User: The target is an Asp23/Gls24 family envelope stress response protein from a Chloroflexota bacterium.

Target sequence: MTDIRPQDTITIHPSVLLTTAERAATNVKGVSRMGNIPDVVVNLFRGHPQGNGVVLDLDKDKTVRIELYLVMMAGIDMVQTSKLVQQAVTRSIQDLVGMTVRAVNVHIEDVDYVSAEQPG

Starting nanobody: EVQLVESGGGLVQPGGSLRLSCAASGRTSSIAITGWFRQAPGQEREFVALIRWGNDRTDYSDSAKGRFTISRDNAKNTVYLQMNSLKPEDTGVYFCAALAWSPGYTIYWGQGTQVTVSS

Modelled complex:
């Protein structure tokens, strides 16, 4: 005997998606911190949820495209780390909030160096 | 691969009008948003207006509201900025920028067109 309540709803505020993406990205080894979103991006994405190096483009079919602006640690494989970030963010959004992720695009904005390799 | 060409800049007296055009070519079906930005000498580039290609929704900076109108001609892949009641502080190089889906979102820039408002 199953009794469902089809009028029940769950609403997830976009800030939850932003925080989820940020935490998933920074948990990947090789990511130093979130980077700044460039001003041109902030302005062209006016009205889209954004903050702390994350921009969300929410599509009509419960799907999302995610732009990430990151600062990487020096001396790591940036391409491989970026792929791991893409996987981690995708899993976190899909597993925790049930949205389909169409893309996770990684923008490496800077590199954090150790003191012996500090470039200037 | 999107190319943007601005036109319509020039010298105009205060209170005058200009219409800027941003003609897009290449993979124009990938364009989601076009915006206008301006930069005066010694100042940061500043947002003026944007239009979304999918639904023609617009947004404006505070300085542009009420004086400028952004619009789009879908058939010509061209975005316009109608600038009325121009002031000397509107002087600068006006750039269009397009946000396009191409392996990720990419921003394409035009070369800019000079607008000078001077008596």
């Amino acid at each position: 005997m199953t009794d469902i309540r089809p009028q029940d709803t769950i609403t997830i505020h976009p800030s939850v998606l932003l925080t989820t993406a940020e935490r998933a990205a920074t948990n990947v080894k090789g990511v130093s911190r979130m980077g700044n979103i460039p001003d041109v991006v902030v302005n062209l994405f006016r009205g889209h949820p954004q903050g702390n190096g994350v921009v969300l483009d929410l599509d009509k079919d419960k799907t999302v495209r995610i732009e990430l602006y990151l600062v990487m640690m020096a001396g790591i494989d940036m391409v491989q780390t970026s792929k791991l970030v893409q996987q981690a963010v995708t899993r976190s959004i899909q597993d925790l909030v049930g949205m389909t992720v169409r893309a996770v695009n990684v923008h490496i904005e800077d590199v954090d160096y150790v003191s012996a390799e500090q470039p200037g | 691969e999107v190319q943007l060409v601005e036109s319509g800049g020039g010298l105009v007296q205060p209170g005058g009008s200009l219409r800027l055009s941003c003609a897009a070519s290449g993979r124009t079906s990938s364009i989601a948003i076009t915006g206008w930005f301006r930069q005066a000498p010694g100042q940061e580039r500043e947002f003026v207006a944007l239009i979304r290609w999918g639904n023609d929704r617009t947004d404006y900076s505070d300085s542009a509201k009420g004086r400028f109108t952004i619009s789009r001609d879908n058939a010509k892949n061209t975005v316009y900025l109608q600038m009325n009641s121009l002031k000397p502080e509107d002087t600068g190089v006006y750039f269009c920028a397009a946000l396009a889906w191409s392996p990720g979102y990419t921003i394409y820039w035009g070369q800019g067109t000079q607008v000078t408002v001077s008596s």

All structures and binding outcomes here come from computation, with nothing measured.

The first round is A32V+G54S, numbering sequentially along each chain. Neither A32 in CDR1 nor G54 in CDR2 has a steady target contact. Does the nanobody bind better with these substitutions?

Model: No, it is predicted to bind worse. The new residues make no steady contact either. Binder L99 gains packing on target L44, but binder R52 loses its hydrogen bond to the target R46 backbone. The effect may be indirect, and neither substitution can be singled out.

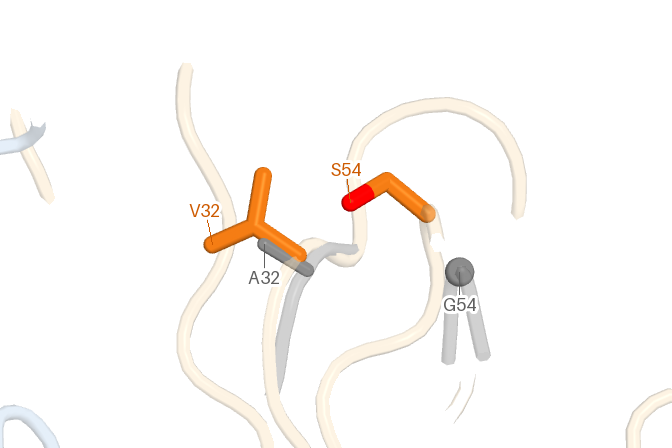
A32V+G54S, with old side chains gray and new ones orange; target residues, otherwise blue, are too distant to appear. Only one of the repeated predictions is pictured each time, with dashes for its possible hydrogen bonds; the discussion ignores those that don't recur across predictions.

User: G35 in CDR1 grazes target L44. If we introduce G35N, should we expect improvement?

Model: No, expect a large decline. The variant cannot be placed confidently on the target. Glycine probably leaves room for target L44 that a side chain would take away.

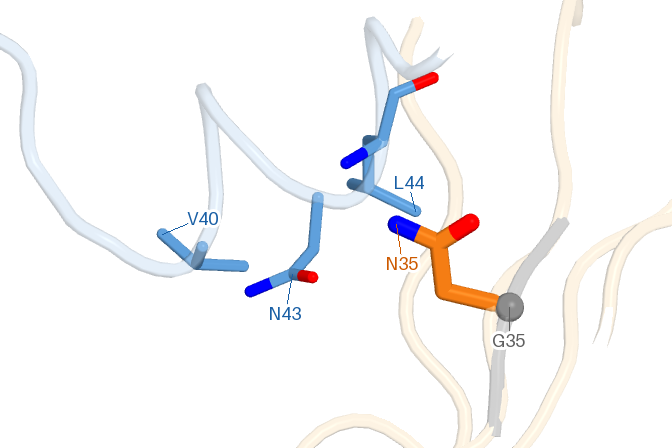
G35N laid onto the earlier design's pose, with target V40, N43 and L44.

User: W101 in CDR3 rests against target R65. I need a binder at least as good as the starting one. Does W101P clear that bar?

Model: No, it falls short in the prediction. Proline has no steady target contact. Losing the packing against target R65 is a likely cause, and proline may also constrain the loop.

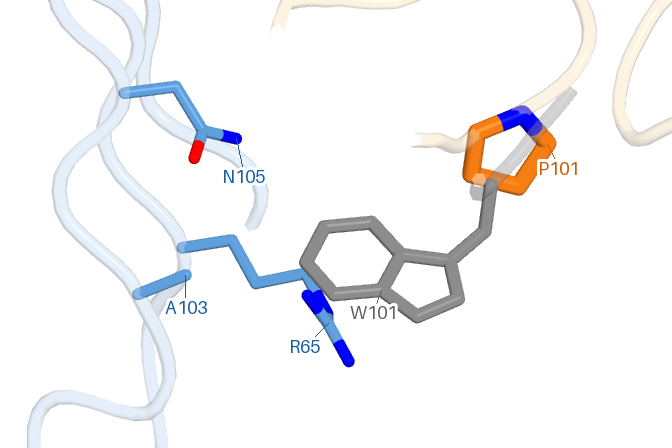
W101P with target R65, A103 and N105.

User: I33 in CDR1 packs against target L44. Any binding penalty from I33T?

Model: None; it is a predicted bonus, and this becomes the best design so far. Threonine only brushes target L44, which gains contact with binder L99 and loses it with binder L50. The smaller side chain may let that leucine settle differently, though the contacts do not clearly explain the gain.

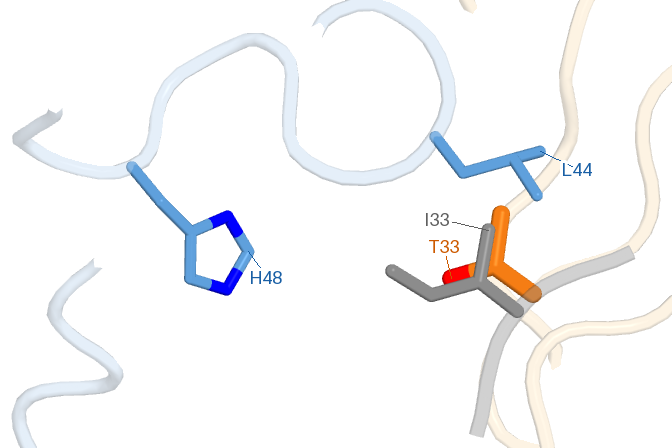
I33T with target L44 and H48.

User: With T33 in place, would W101Q, replacing the tryptophan against target R65, tighten or loosen the grip?

Model: Tighten it, according to the model, so Q101 is carried forward. Glutamine keeps the packing on target R65, and binder R52 gains a hydrogen bond to the target L44 backbone, while binder Y105 loses packing on target D57. A flexible polar side chain may suit this charged patch better than bulky tryptophan.

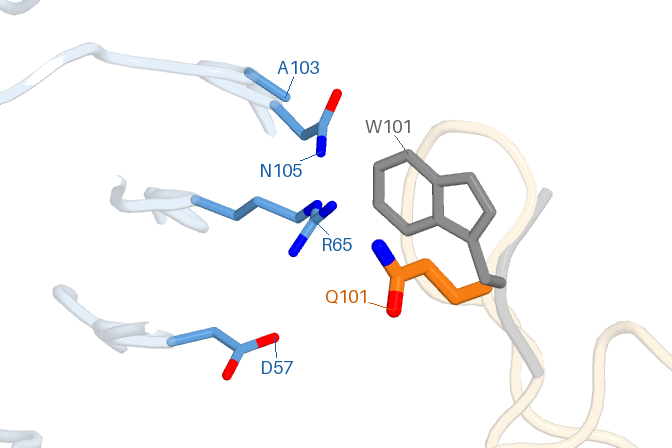
W101Q with target D57, R65, A103 and N105.

User: L50 in CDR2 lies against target R46. How would binding shift with L50R?

Model: It is predicted to weaken greatly. Arginine packs on target L44 and hydrogen-bonds to the target R46 backbone. Binder R52 gains a salt bridge with target D57 but loses its bonds to the backbone of target L44 and R46. A long cation beside other arginines probably disturbs their arrangement.

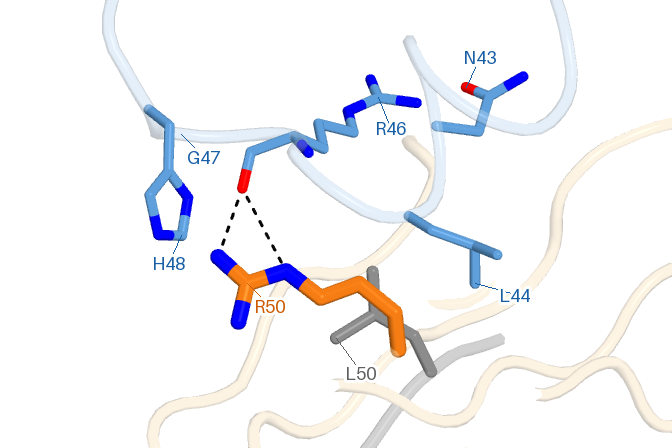
L50R with target N43, L44, R46, G47 and H48.

User: Y105 in CDR3 packs against target F45 and E67 and hydrogen-bonds to target D57. Is binding better with Y105R?

Model: No, it is predicted to be about the same, so tyrosine stays. Arginine keeps the packing and forms salt bridges with target D57 and E67, but also sits near target R65. Repulsion there, along with the cost of burying charge, may cancel the benefit.

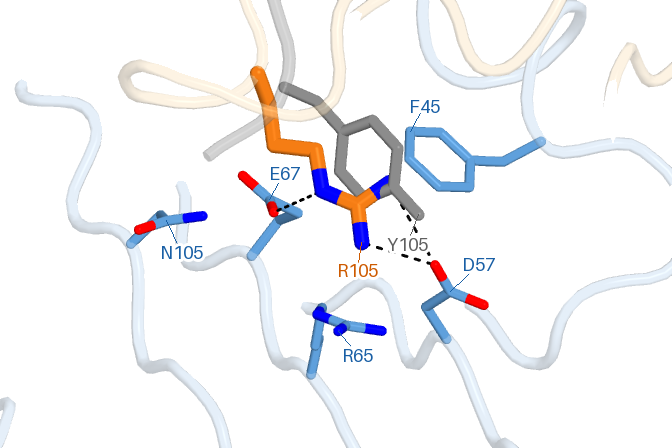
Y105R with target F45, D57, R65, E67 and N105.

User: Should we expect improvement from G35R, at the glycine that skims target L44?

Model: No, expect a steep decline. As with asparagine, no reliable binding arrangement emerges, which again suggests too little space for a side chain.

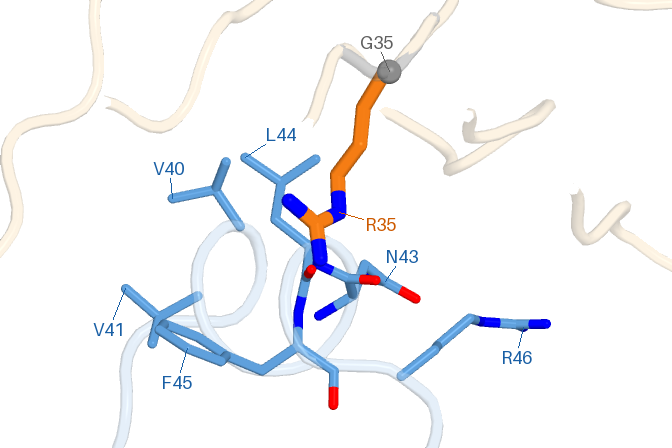
G35R overlaid on the earlier design's pose, with target V40, V41, N43, L44, F45 and R46.

User: This round is T33S+Y105F. Binder T33 lightly touches target L44, while binder Y105 meets target F45, E67 and D57. Does the variant at least match the best design so far?

Model: No, it is predicted to fall short. Serine hydrogen-bonds to the target L44 backbone as binder R52 loses its own bond there, and binder L50 regains packing on that leucine. Phenylalanine keeps the contacts with target F45 and E67 but lacks the hydroxyl that bonds to D57. Either lost bond could matter, and the substitutions' effects cannot be separated.

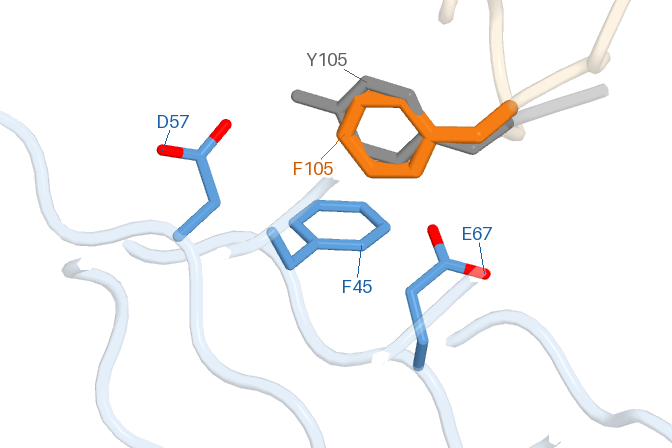
Y105F with target F45, D57 and E67.

User: In CDR2, L50 packs against target R46 and D59 forms a salt bridge with it. Any binding penalty from L50Y+D59E?

Model: Yes, a large predicted penalty. The modelled complex is too uncertain to assign contacts. Both side chains grow, so crowding around target R46 is plausible even though the negative charge is preserved.

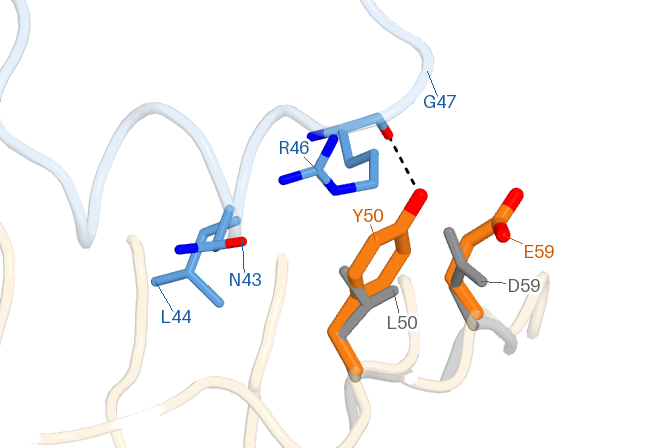
L50Y+D59E with target N43, L44, R46 and G47.

User: Binder D59 pairs with target R46, and binder Y105 bonds to target D57 while resting on F45 and E67. Would D59N+Y105F tighten or loosen the grip?

Model: Loosen it considerably, the model suggests, leaving no dependable pose. Removing both the charge and the hydroxyl may weaken separate anchors at once, but this round cannot apportion the loss.

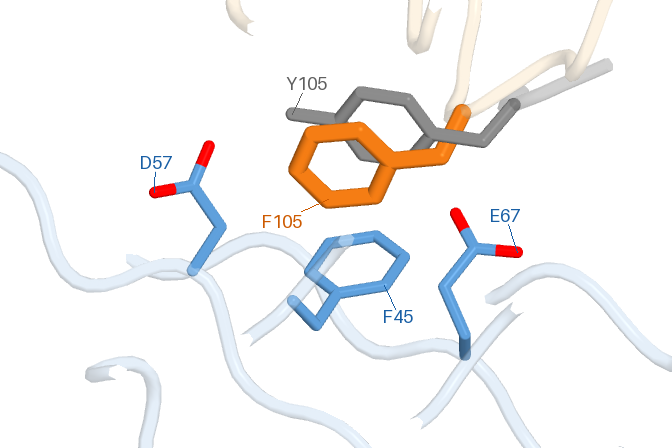
Y105F beside target F45, D57 and E67.

User: G104 in CDR3 makes glancing contact with target E67 and N105. How would binding shift with G104N?

Model: No shift is expected, and glycine stays. Asparagine just reaches target N105, so this position seems to have room for it but little for it to hold.

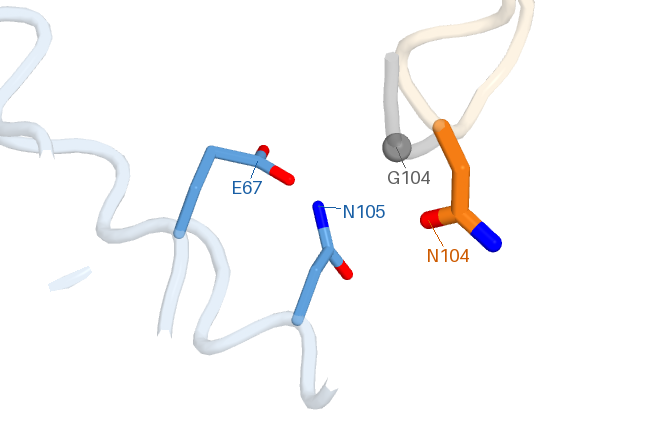
G104N with target E67 and N105.

User: Does the nanobody bind better with L50T, shortening the leucine that lies against target R46?

Model: No, predicted binding is far worse. Threonine packs on target L44 instead of R46, and binder R52 trades its hydrogen bond to the target L44 backbone for one to target H48. With smaller and larger replacements both faring poorly, leucine's hydrophobic shape appears to fit this spot closely.

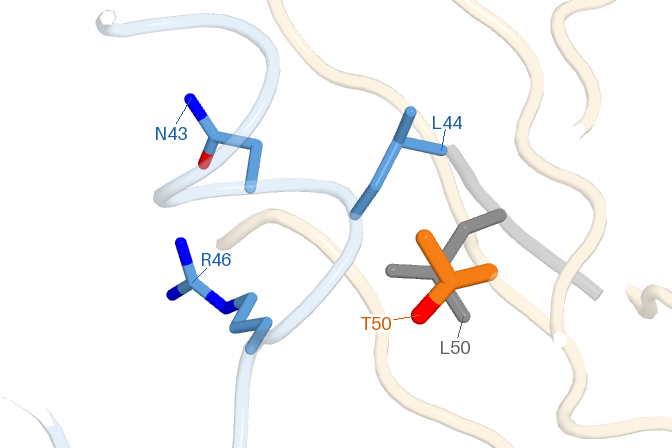
L50T with target N43, L44 and R46.

User: In CDR3, Q101 leans on target R65, while T106 has no steady target contact. If we introduce Q101Y+T106K, should we expect improvement?

Model: Yes, improvement is expected, and both join the best design so far. Tyrosine keeps the packing on target R65 and adds a hydrogen bond to target N105. Lysine makes no steady contact, and binder I107 loses its packing on target L44. A ring with a polar tip may suit this patch, although an indirect contribution from lysine cannot be excluded.

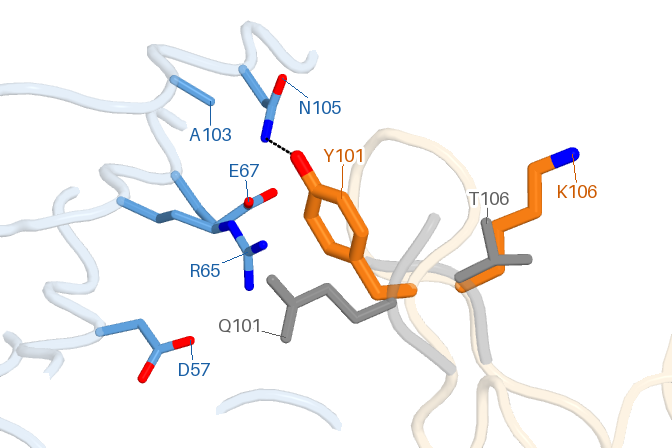
Q101Y+T106K with target D57, R65, E67, A103 and N105.

User: Binder G35 grazes target L44, and L99 in CDR3 packs against target L44 and F45. Is G35L+L99F at least as good as the best design so far?

Model: No, it falls far short in the prediction, with no trustworthy placement on the target. The added bulk probably overfills the space around target L44. That agrees with the other G35 substitutions, but leaves the effect of L99F alone unknown.

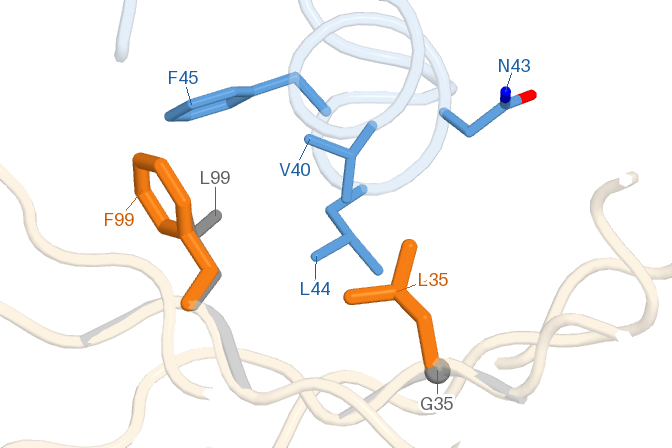
G35L+L99F laid onto the earlier design's pose, with target V40, N43, L44 and F45.

User: Binder Y105 still sits on target F45 and E67 and bonds to target D57. Any penalty from Y105L?

Model: None; computed binding improves, and L105 is kept. Leucine holds the packing on target F45 and E67 without the hydrogen bond, and binder R52 now forms a salt bridge with target D57. Binder T33 packs on target L44. Target R46 gains a backbone hydrogen bond from binder R57, while losing its salt bridge with binder D59 and its hydrogen bonds with binder R52 and the Y60 backbone. Leucine may cover the hydrophobic surface while freeing target D57 for a charged partner.

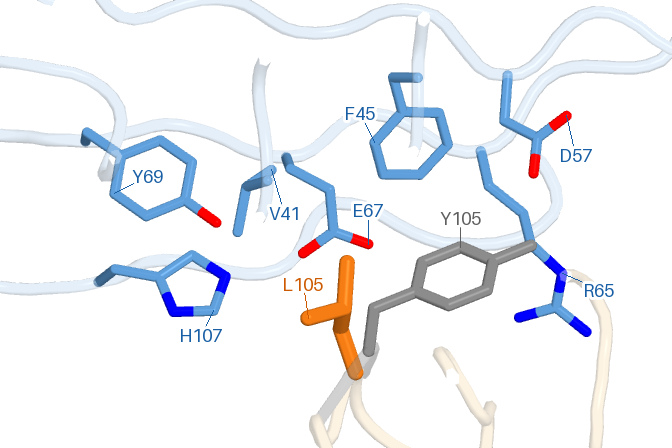
Y105L with target V41, F45, D57, R65, E67, Y69 and H107.

User: Would L105I, reshaping that leucine against target F45 and E67, tighten or loosen the grip?

Model: Loosen it, by the prediction, so leucine stays. Isoleucine touches the same residues, and target R46 regains its salt bridge with binder D59 and its hydrogen bond with the binder Y60 backbone. These contacts do not explain the decline; branching nearer the backbone may fit less well.

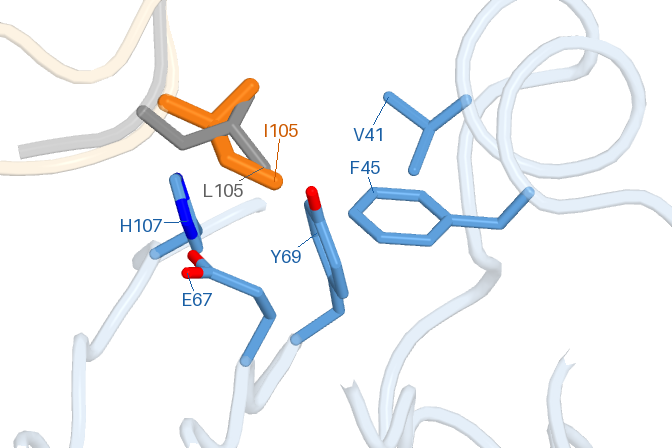
L105I with target V41, F45, E67, Y69 and H107.

User: Which design is best overall?

Model: The one carrying I33T+W101Y+Y105L+T106K, which is predicted to bind far better than the start and has a confidently modelled interface.

Final sequence: EVQLVESGGGLVQPGGSLRLSCAASGRTSSIATTGWFRQAPGQEREFVALIRWGNDRTDYSDSAKGRFTISRDNAKNTVYLQMNSLKPEDTGVYFCAALAYSPGLKIYWGQGTQVTVSS

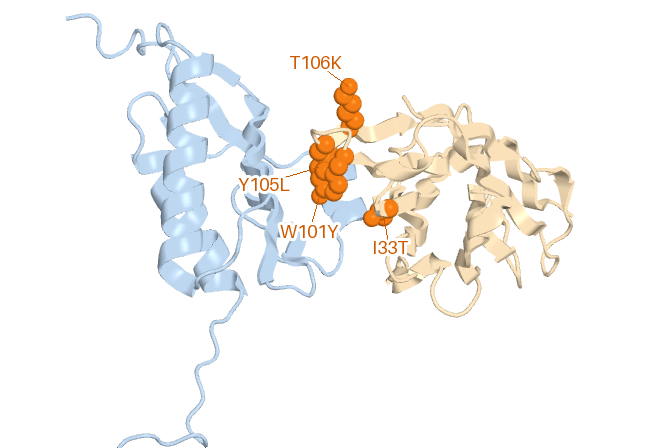
The final complex, with the target pale blue, the binder pale orange and side chains that differ from the start as orange spheres.

User: What does this target want from a binder?

Model: The predictions favor hydrophobic cover for the target's helical V40, L44 and F45. Binder F37, L50, L99, L105, I107 and W109 supply it, while binder F47 lies against target N43 and R46. For F37, F47, I107 and W109, the evidence is contacts alone.

Near target L44, the favored binder residues are glycine at 35, threonine over isoleucine at 33, and leucine at 50. At binder 105, leucine does better than tyrosine or isoleucine. Binder 101 seems to want a polar-tipped side chain that lies along target R65. Tyrosine, introduced together with K106, does best, and in the final model it hydrogen-bonds to target D57. CDR2 adds polar contacts, with binder R52 reaching target H48 and D57, and binder R57 and D59 meeting target R46.

The predictions argue against adding bulk at binder 35, replacing L50 or putting proline at 101. They also suggest caution at binder D59, though it changes only alongside other substitutions. Extra salt bridges do not guarantee a gain, and side-chain fit appears to be the better guide on this surface.